A tyrosine stands out from one helix of our target, a DUF5082 domain-containing protein from Gammaproteobacteria, and both helices of our 65-residue starting minibinder lean against it.

Here is the target: MSVPLNINLIIPFKDNKAGRLNLYRKEIEAFKEMLGQRVEELKEELVSLFGENFELTLAARSDGNSRKYYWRFKSSKRDRKYNRLHADSIVEYLRVFDDERKLRLKETEEELIYINANLKLIKGMLDSIDQAVDEKAELRSAII

And here is the starting binder: MDALRRFIRKMRREVPRLMRQLEAERRRASGGSARDARRRRAIDRELAQARYLARLLDKIEDALD

This is the structural model for those sequences.
């Protein structure tokens, strides 16, 4: 068979700037996944602290490059929304919980706020990279 | 490309400020209580995340030169 080598294997050996940005895009996605793994650990800590019958968990709302974590009820009976810890439905559910348990939930929320701040920065980085890559592609195809 | 450069430069200024705030908060959580111990561990995770972000920002800026 005389088929030539896969043309995709003949990528320029020097890292061009667009190619390097796409590589770093993958590193940013890996950081995003690492933050998601930390949220999974927080979910496990909630089960450990409160038992499997605790009705709150953490869930992501995602759209494009955006991801943000919220509290949600596991059961659809109470509330199906993506909530902050201070949402009315959550405050009502927690009314009978002691102050120590409420403190631990506030500590989880504080860590989640920081994770969400990172995810907002990640969105900005990804959007900016995507726009830079698109602008270079438009220039190459528009004039030359 | 100018928008990306401006964003990266802004973040490179802001991340060290955040890290200094976290370090100050870590010093304030210096007691022996379980609450303070949990806060120090959370801050250490947040600092590790900030350092990872700082490395990514450096790599992206190098790619823009």
């Amino acid at each position: 068979m005389s088929v030539p080598l896969n043309i995709n294997l003949i990528i320029p050996f020097k890292d061009n700037k667009a190619g390097r940005l796409n590589l770093y895009r993958k590193e940013i996605e890996a950081f995003k996944e690492m933050l998601g793994q930390r949220v999974e650990e927080l979910k496990e800590e909630l089960v450990s602290l409160f038992g499997e019958n605790f009705e709150l968990t953490l869930a992501a709302r995602s759209d494009g490059n955006s991801r943000k974590y919220y509290w949600r009820f596991k059961s659809s009976k109470r509330d199906r929304k993506y909530n902050r810890l201070h949402a009315d439905s959550i405050v009502e559910y927690l009314r009978v919980f002691d102050d120590e348990r409420k403190l631990r939930l506030k500590e989880t929320e504080e860590e989640l706020i920081y994770i969400n701040a990172n995810l907002k920065l990640i969105k900005g980085m990804l959007d900016s990279i995507d726009q830079a890559v698109d602008e270079k592609a438009e220039l190459r195809s528009a004039i030359i | 490309m100018d928008a990306l450069r401006r964003f990266i430069r802004k973040m490179r200024r802001e991340v060290p400020r955040l890290m200094r705030q976290l370090e100050a908060e870590r010093r304030r959580a210096s007691g022996g209580s379980a609450r303070d111990a949990r806060r120090r561990r959370a801050i250490d995770r947040e600092l590790a995340q900030a350092r990872y972000l700082a490395r990514l920002l450096d790599k992206i800026e190098d790619a823009l030169d």

Every structure and outcome here is predicted by a model, with none measured in an experiment. That tyrosine is the target's Tyr114. Each variant is built on the best design so far, which we call the template.

When Met11→Ala is introduced into the starting binder, predicted binding improves. The methionine, on the first helix, rests against target Leu121. Alanine only grazes that leucine, and binder Leu53 now meets it, so the smaller side chain may let the second helix settle closer. Ala11 joins the template.

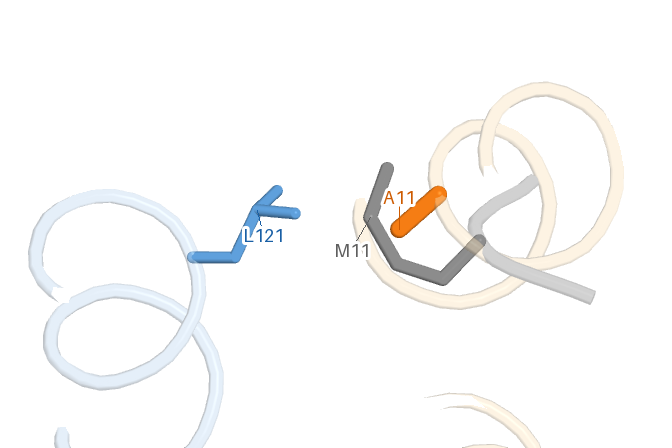
Met11→Ala beside target Leu121, with the old side chain in gray, the new one in orange and the target in blue. Dashes in these pictures mark polar contacts in a single prediction; only those that persist from model to model count as bonds in the text.

Compared with the template, the binder carrying Leu22→Val, Tyr52→Glu and Asp62→Glu loses predicted affinity. Position 22 still meets target Tyr114, 52 still meets target Phe31, and 62 stays marginal. A charged glutamate is plausibly a poorer partner for a phenyl ring than tyrosine is, though we cannot separate the three substitutions.

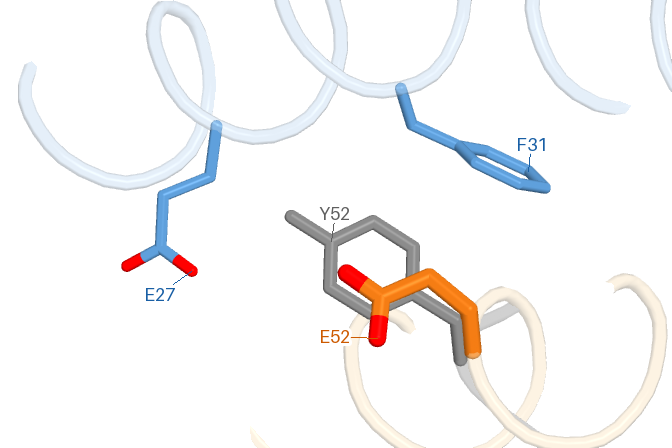
Tyr52→Glu with target Glu27 and Phe31.

Arg38→Tyr with Leu56→Phe leaves the modelled hold far looser. In the template, binder Arg38 forms a salt bridge with target Glu107, while Leu56 nestles against target Glu27, Ile28 and Phe31. The variant cannot be placed reliably, so lost charge pairing and crowding by the new ring remain guesses.

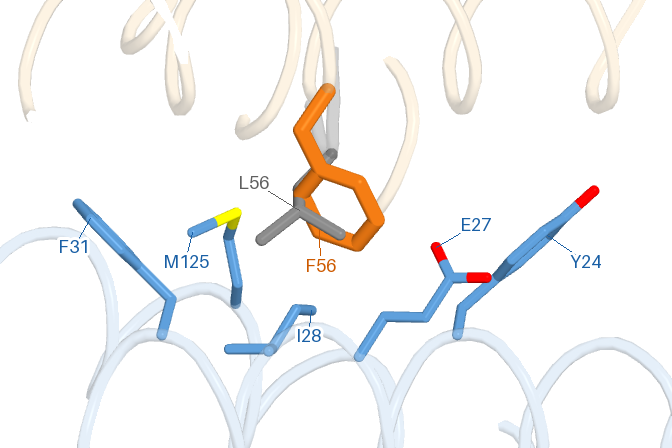
Leu56→Phe with target Tyr24, Glu27, Ile28, Phe31 and Met125.

With Ile8→Ala, Arg35→Ile and Lys59→Gln in place, the target is predicted to be engaged far worse. Position 8 loses its light touch on target Met125, while 35 keeps target Leu103. Gln59 stays against target Tyr24 but has no charge to pair with target Glu27. Binder Gln49 also loses its hydrogen bond to target Asn118, so the cost may be spread out.

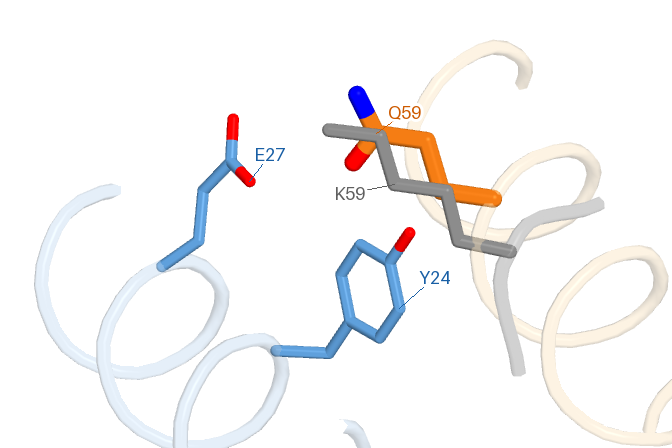
Lys59→Gln with target Tyr24 and Glu27.

The variant with Leu22→Phe and Ala63→Lys behaves, in the model, as a badly compromised binder. The two positions keep their target partners, Tyr114 and Tyr24. Elsewhere, binder Met1, Gln49 and Leu53 lose contacts with target Ala132, Asn118 and Leu121 respectively, which suggests that the added bulk disturbs how the helices sit.

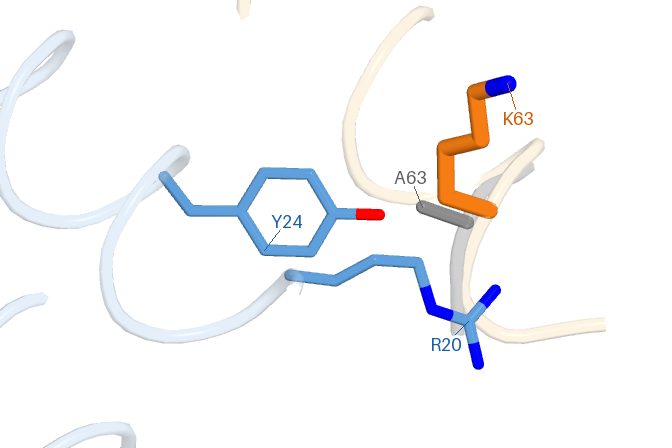
Ala63→Lys with target Arg20 and Tyr24, the old binder laid onto the new pose.

If we make Ile60→Lys alone, the binder is expected to bind less strongly. The isoleucine lightly borders a hydrophobic target patch of Leu21, Tyr24, Ile28, Met125 and Ile129. Lysine lies against that tyrosine, but the binder shifts and its Leu56 leaves target Ile28. This patch probably accommodates a charge poorly.

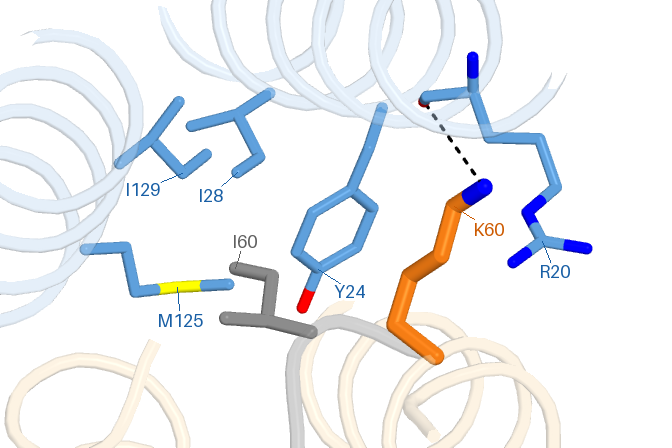
Ile60→Lys with target Arg20, Tyr24, Ile28, Met125 and Ile129.

When Arg45→Ser and Lys59→Met enter the template, computed binding weakens greatly. The original side chains form salt bridges with target Glu111 and Glu27 respectively, and lie along target Arg38 and Tyr24. Neither replacement is charged, and serine has little reach, but with no dependable structure we cannot tell which loss matters.

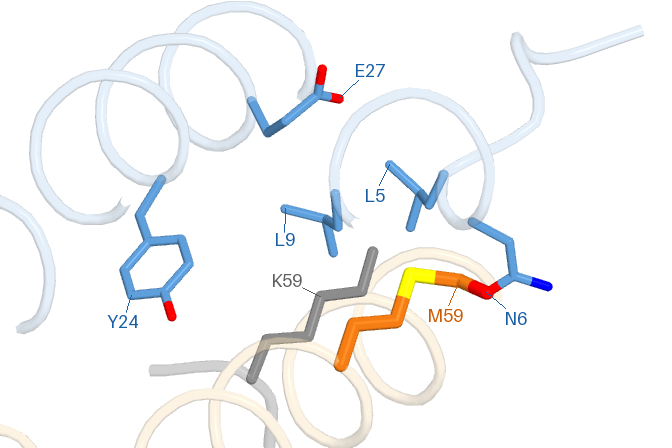
Lys59→Met with target Leu5, Asn6, Leu9, Tyr24 and Glu27.

Against the template, the binder carrying Leu22→Met and Ala42→His shows a large loss of predicted affinity. Histidine hydrogen bonds to target Glu111, which alanine hardly reached, while position 22 loses steady contact with target Tyr114. A new hydrogen bond is no guarantee of progress: lost packing or the bulk of histidine may outweigh it.

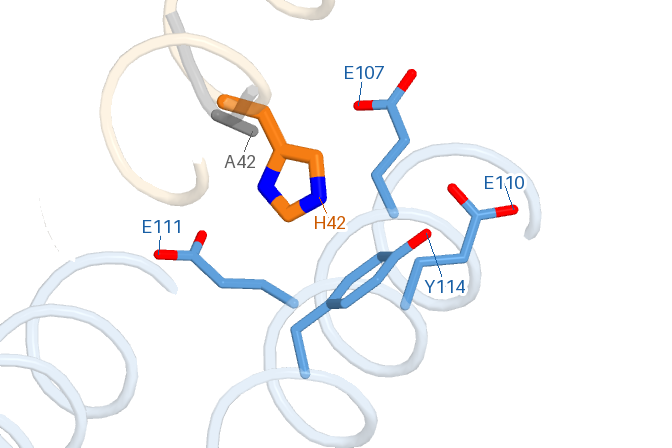
Ala42→His with target Glu107, Glu110, Glu111 and Tyr114.

Arg35→Ala with Tyr52→Phe leaves the predicted hold about as it was. Position 35 gives up target Leu103 and just brushes target Glu107, while phenylalanine keeps the ring contact with target Phe31. Both the long arginine and the tyrosine hydroxyl seem dispensable here. A tie leaves the template unchanged.

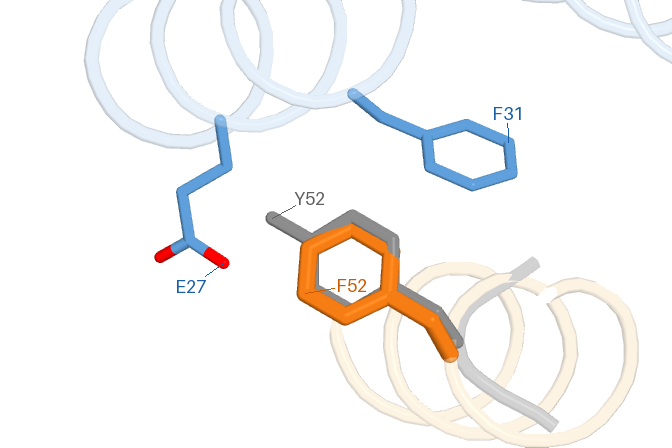
Tyr52→Phe with target Glu27 and Phe31.

With Asp65→Tyr in place, the modelled binder engages the target about as well as the template does. This terminal residue trades a backbone hydrogen bond with target Lys17 for a glancing touch, so that bond probably contributes little.

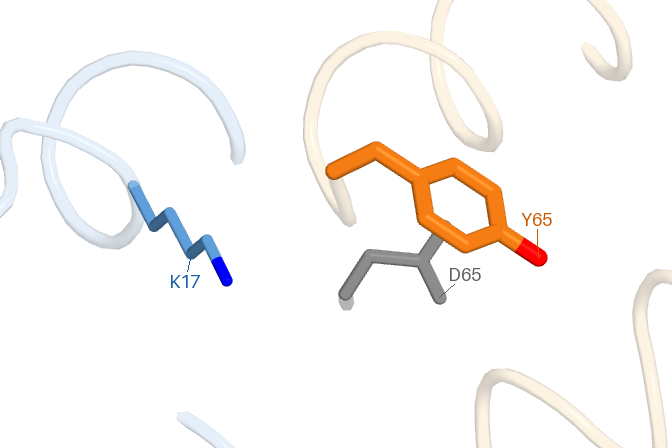
Asp65→Tyr with target Lys17.

The variant with Arg38→Glu and Lys59→Tyr is predicted to be a far poorer binder. It removes the positive partners of target Glu107 and Glu27, and puts an acid where it could repel the former. That is reasoning from the template, since no trustworthy arrangement emerges for the variant.

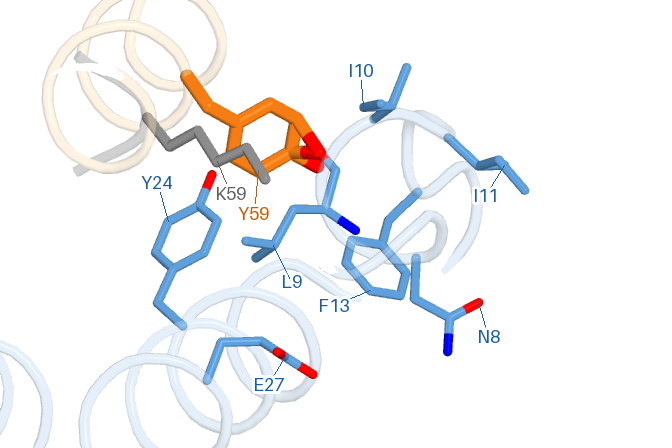
Lys59→Tyr with target residues including Leu9, Phe13, Tyr24 and Glu27.

If we make Ala42→Thr and Ala63→Val, the binder is expected to bind more strongly. Threonine settles against target Glu111, which alanine only skimmed. Valine extends a contact with target Tyr24 to take in target Lys17, Arg20 and Leu21. Both modest enlargements appear to fill spare room, and both pass into the template.

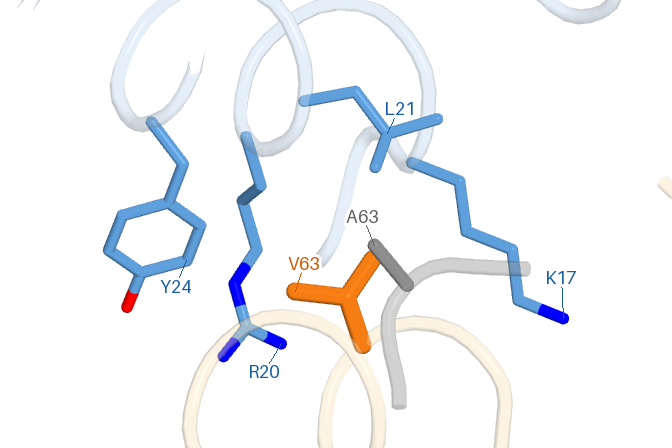
Ala63→Val with target Lys17, Arg20, Leu21 and Tyr24.

When Ala11→Arg and Arg38→Glu are introduced into this new template, predicted binding falls sharply, and the binder finds no reliable placement. The first substitution would put a long, charged chain by target Leu121, where trimming helped. The second again swaps the partner of target Glu107 for a like charge. Either could be responsible.

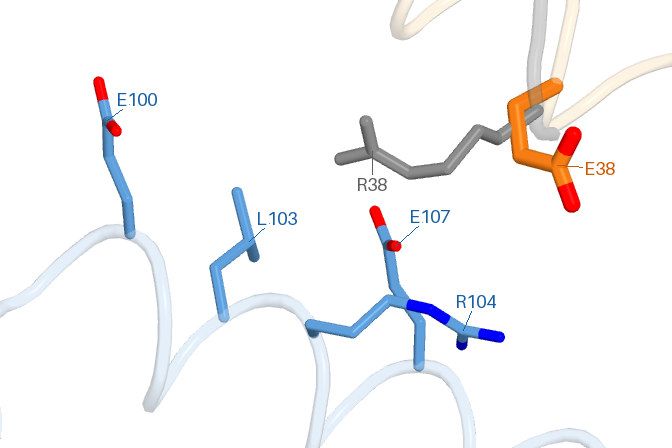
Arg38→Glu with target Glu100, Leu103, Arg104 and Glu107.

Relative to the template, the binder carrying Leu4→Pro and Ala50→Asn gains predicted affinity. Position 4 leaves target Leu21 and Ile129, keeps target Ser128 and picks up target Gln131. Proline is often tolerated this near the start of a helix. Asparagine turns a faint contact with target Tyr114 into packing and a hydrogen bond. We carry both forward without knowing how the credit divides.

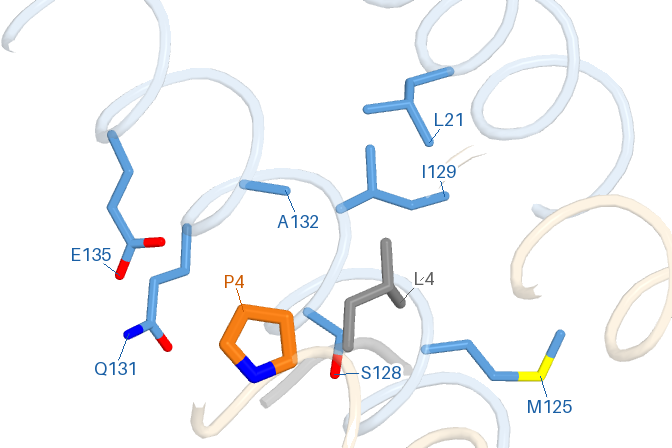
Leu4→Pro with target residues including Leu21, Ser128, Ile129 and Gln131.

Phe7→Tyr with Arg35→Ile leaves the computed hold much the same. Tyrosine stays on target Gly124 and Met125 and adds a hydrogen bond to the backbone of target Leu121, while isoleucine keeps target Leu103. Binder Gln49 loses its bond to target Asn118, so gains and losses may cancel. The template stands.

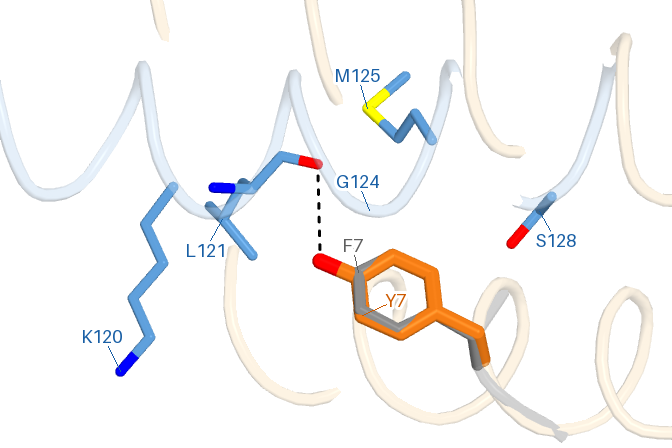
Phe7→Tyr with target Lys120, Leu121, Gly124, Met125 and Ser128.

With Leu22→Met, Arg35→Gln and Leu64→Arg in place, predicted engagement is worse than the template's. Positions 22 and 35 keep their partners. Arg64 abandons target Leu21 and hydrogen bonds to target Ser128 and Gln131. Such bonds must compete with water and may not repay the lost hydrophobic contact.

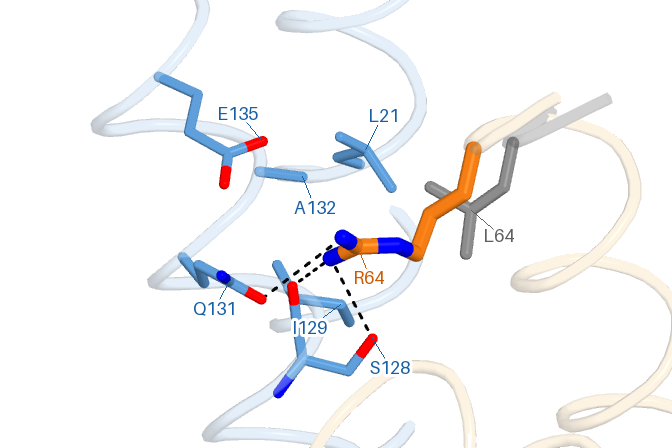
Leu64→Arg with target residues including Leu21, Ser128, Gln131 and Ala132.

The variant with Phe7→Gly, Gln49→Asn and Leu56→Met behaves as an improved binder in the model. Glycine gives up the ring's contacts with target Gly124 and Met125 but makes a backbone hydrogen bond to target Ser128, as binder Pro4 now does, perhaps because the helix can approach more closely. Asn49 keeps target Phe31 while releasing target Leu35 and Asn118. Position 56 moves from target Glu27 to target Tyr24 and Ile28, more natural company for a nonpolar chain. All three enter the template together.

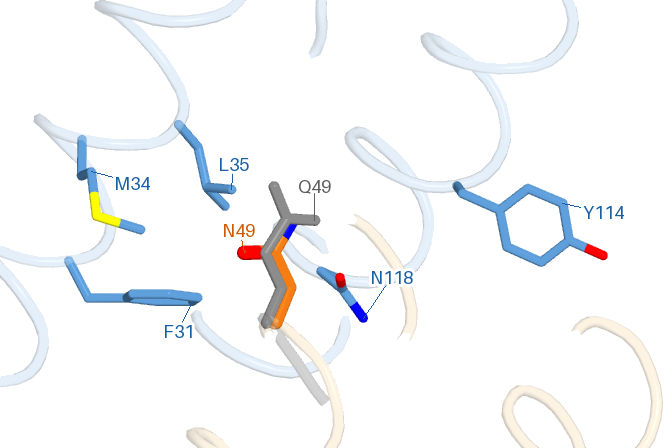
Gln49→Asn with target Phe31, Met34, Leu35, Tyr114 and Asn118.

If we make Arg39→Lys and Val63→Leu, the binder is expected to bind about as strongly. Lysine turns a slight contact with target Glu110 into a salt bridge, and leucine keeps valine's partners while adding a backbone hydrogen bond to target Lys136. Binder Lys59 loses its bridge to target Glu27, possibly offsetting these gains. Neither substitution is kept.

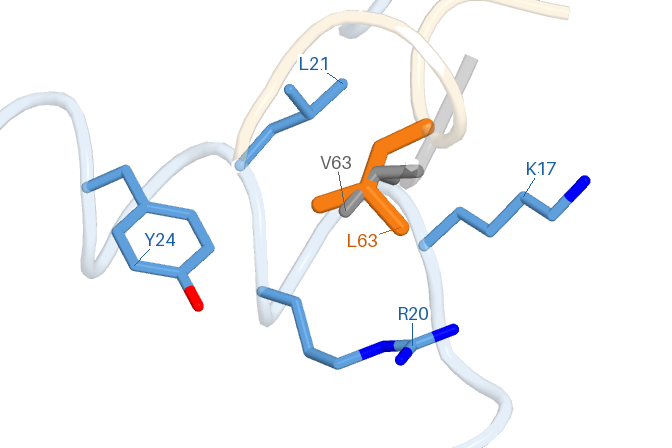
Val63→Leu with target Lys17, Arg20, Leu21 and Tyr24.

When Arg45→Met is introduced, predicted binding is essentially unchanged. Methionine still lies along target Arg38, shedding both the salt bridge to target Glu111 and the repulsion between the two arginines. Those effects may balance, and the template stays as it is.

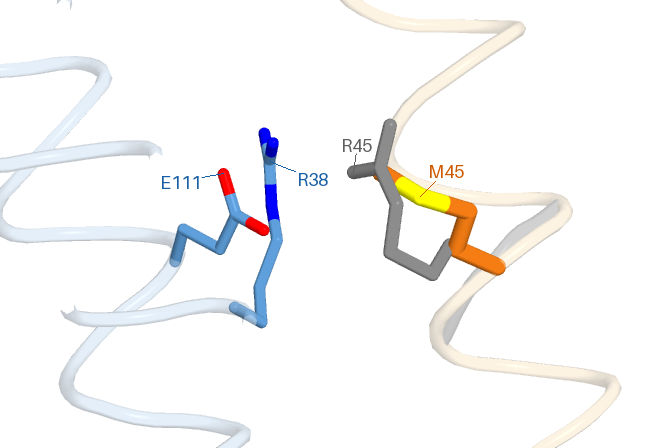
Arg45→Met with target Arg38 and Glu111.

Our best design, then, carries Leu4→Pro, Phe7→Gly, Met11→Ala, Ala42→Thr, Gln49→Asn, Ala50→Asn, Leu56→Met and Ala63→Val. It is predicted to bind far better than the start, with a confidently modelled interface.

Here is its sequence: MDAPRRGIRKARREVPRLMRQLEAERRRASGGSARDARRRRTIDRELANNRYLARMLDKIEDVLD

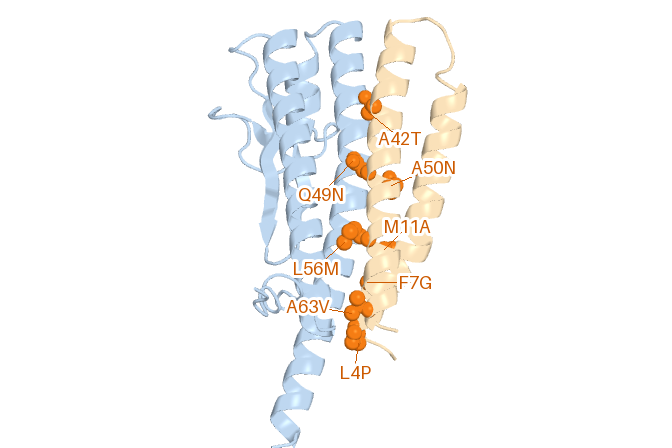
The whole final complex, with the target in pale blue, the binder in pale orange and side chains that differ from the start as orange spheres.

So what does this target want? The predictions favor a largely nonpolar face on the binder's second helix: an aromatic ring at 52 against target Phe31, leucines at 53 and 57 against target Met125, and Met56, Ile60, valine or leucine at 63, and Leu64 over the patch around target Leu21 and Tyr24. Variants that bring charge to 52, 60, 63 or 64 all fare worse, though only 60 is tested alone.

On the first helix, they favor compact residues, with Pro4 and Gly7 offering backbone hydrogen bonds to target Ser128 and Ala11 beside target Leu121. Target Tyr114 ends up surrounded by binder Leu18 and Leu22, with hydrogen bonds from binder Gln21 and Glu25. Small polar residues suit the neighborhood: binder Thr42 meets target Glu111, and binder Asn50 finally bonds to target Asn118.

They also favor keeping binder Arg38 and Lys59 opposite target Glu107 and Glu27. Every variant replacing either one, or binder Leu22, loses ground, although always alongside other substitutions, whereas binder positions 35 and 65 are forgiving and 45 accepts methionine. Above all, the predictions favor a close fit, and argue against giving up hydrophobic packing merely to add a hydrogen bond.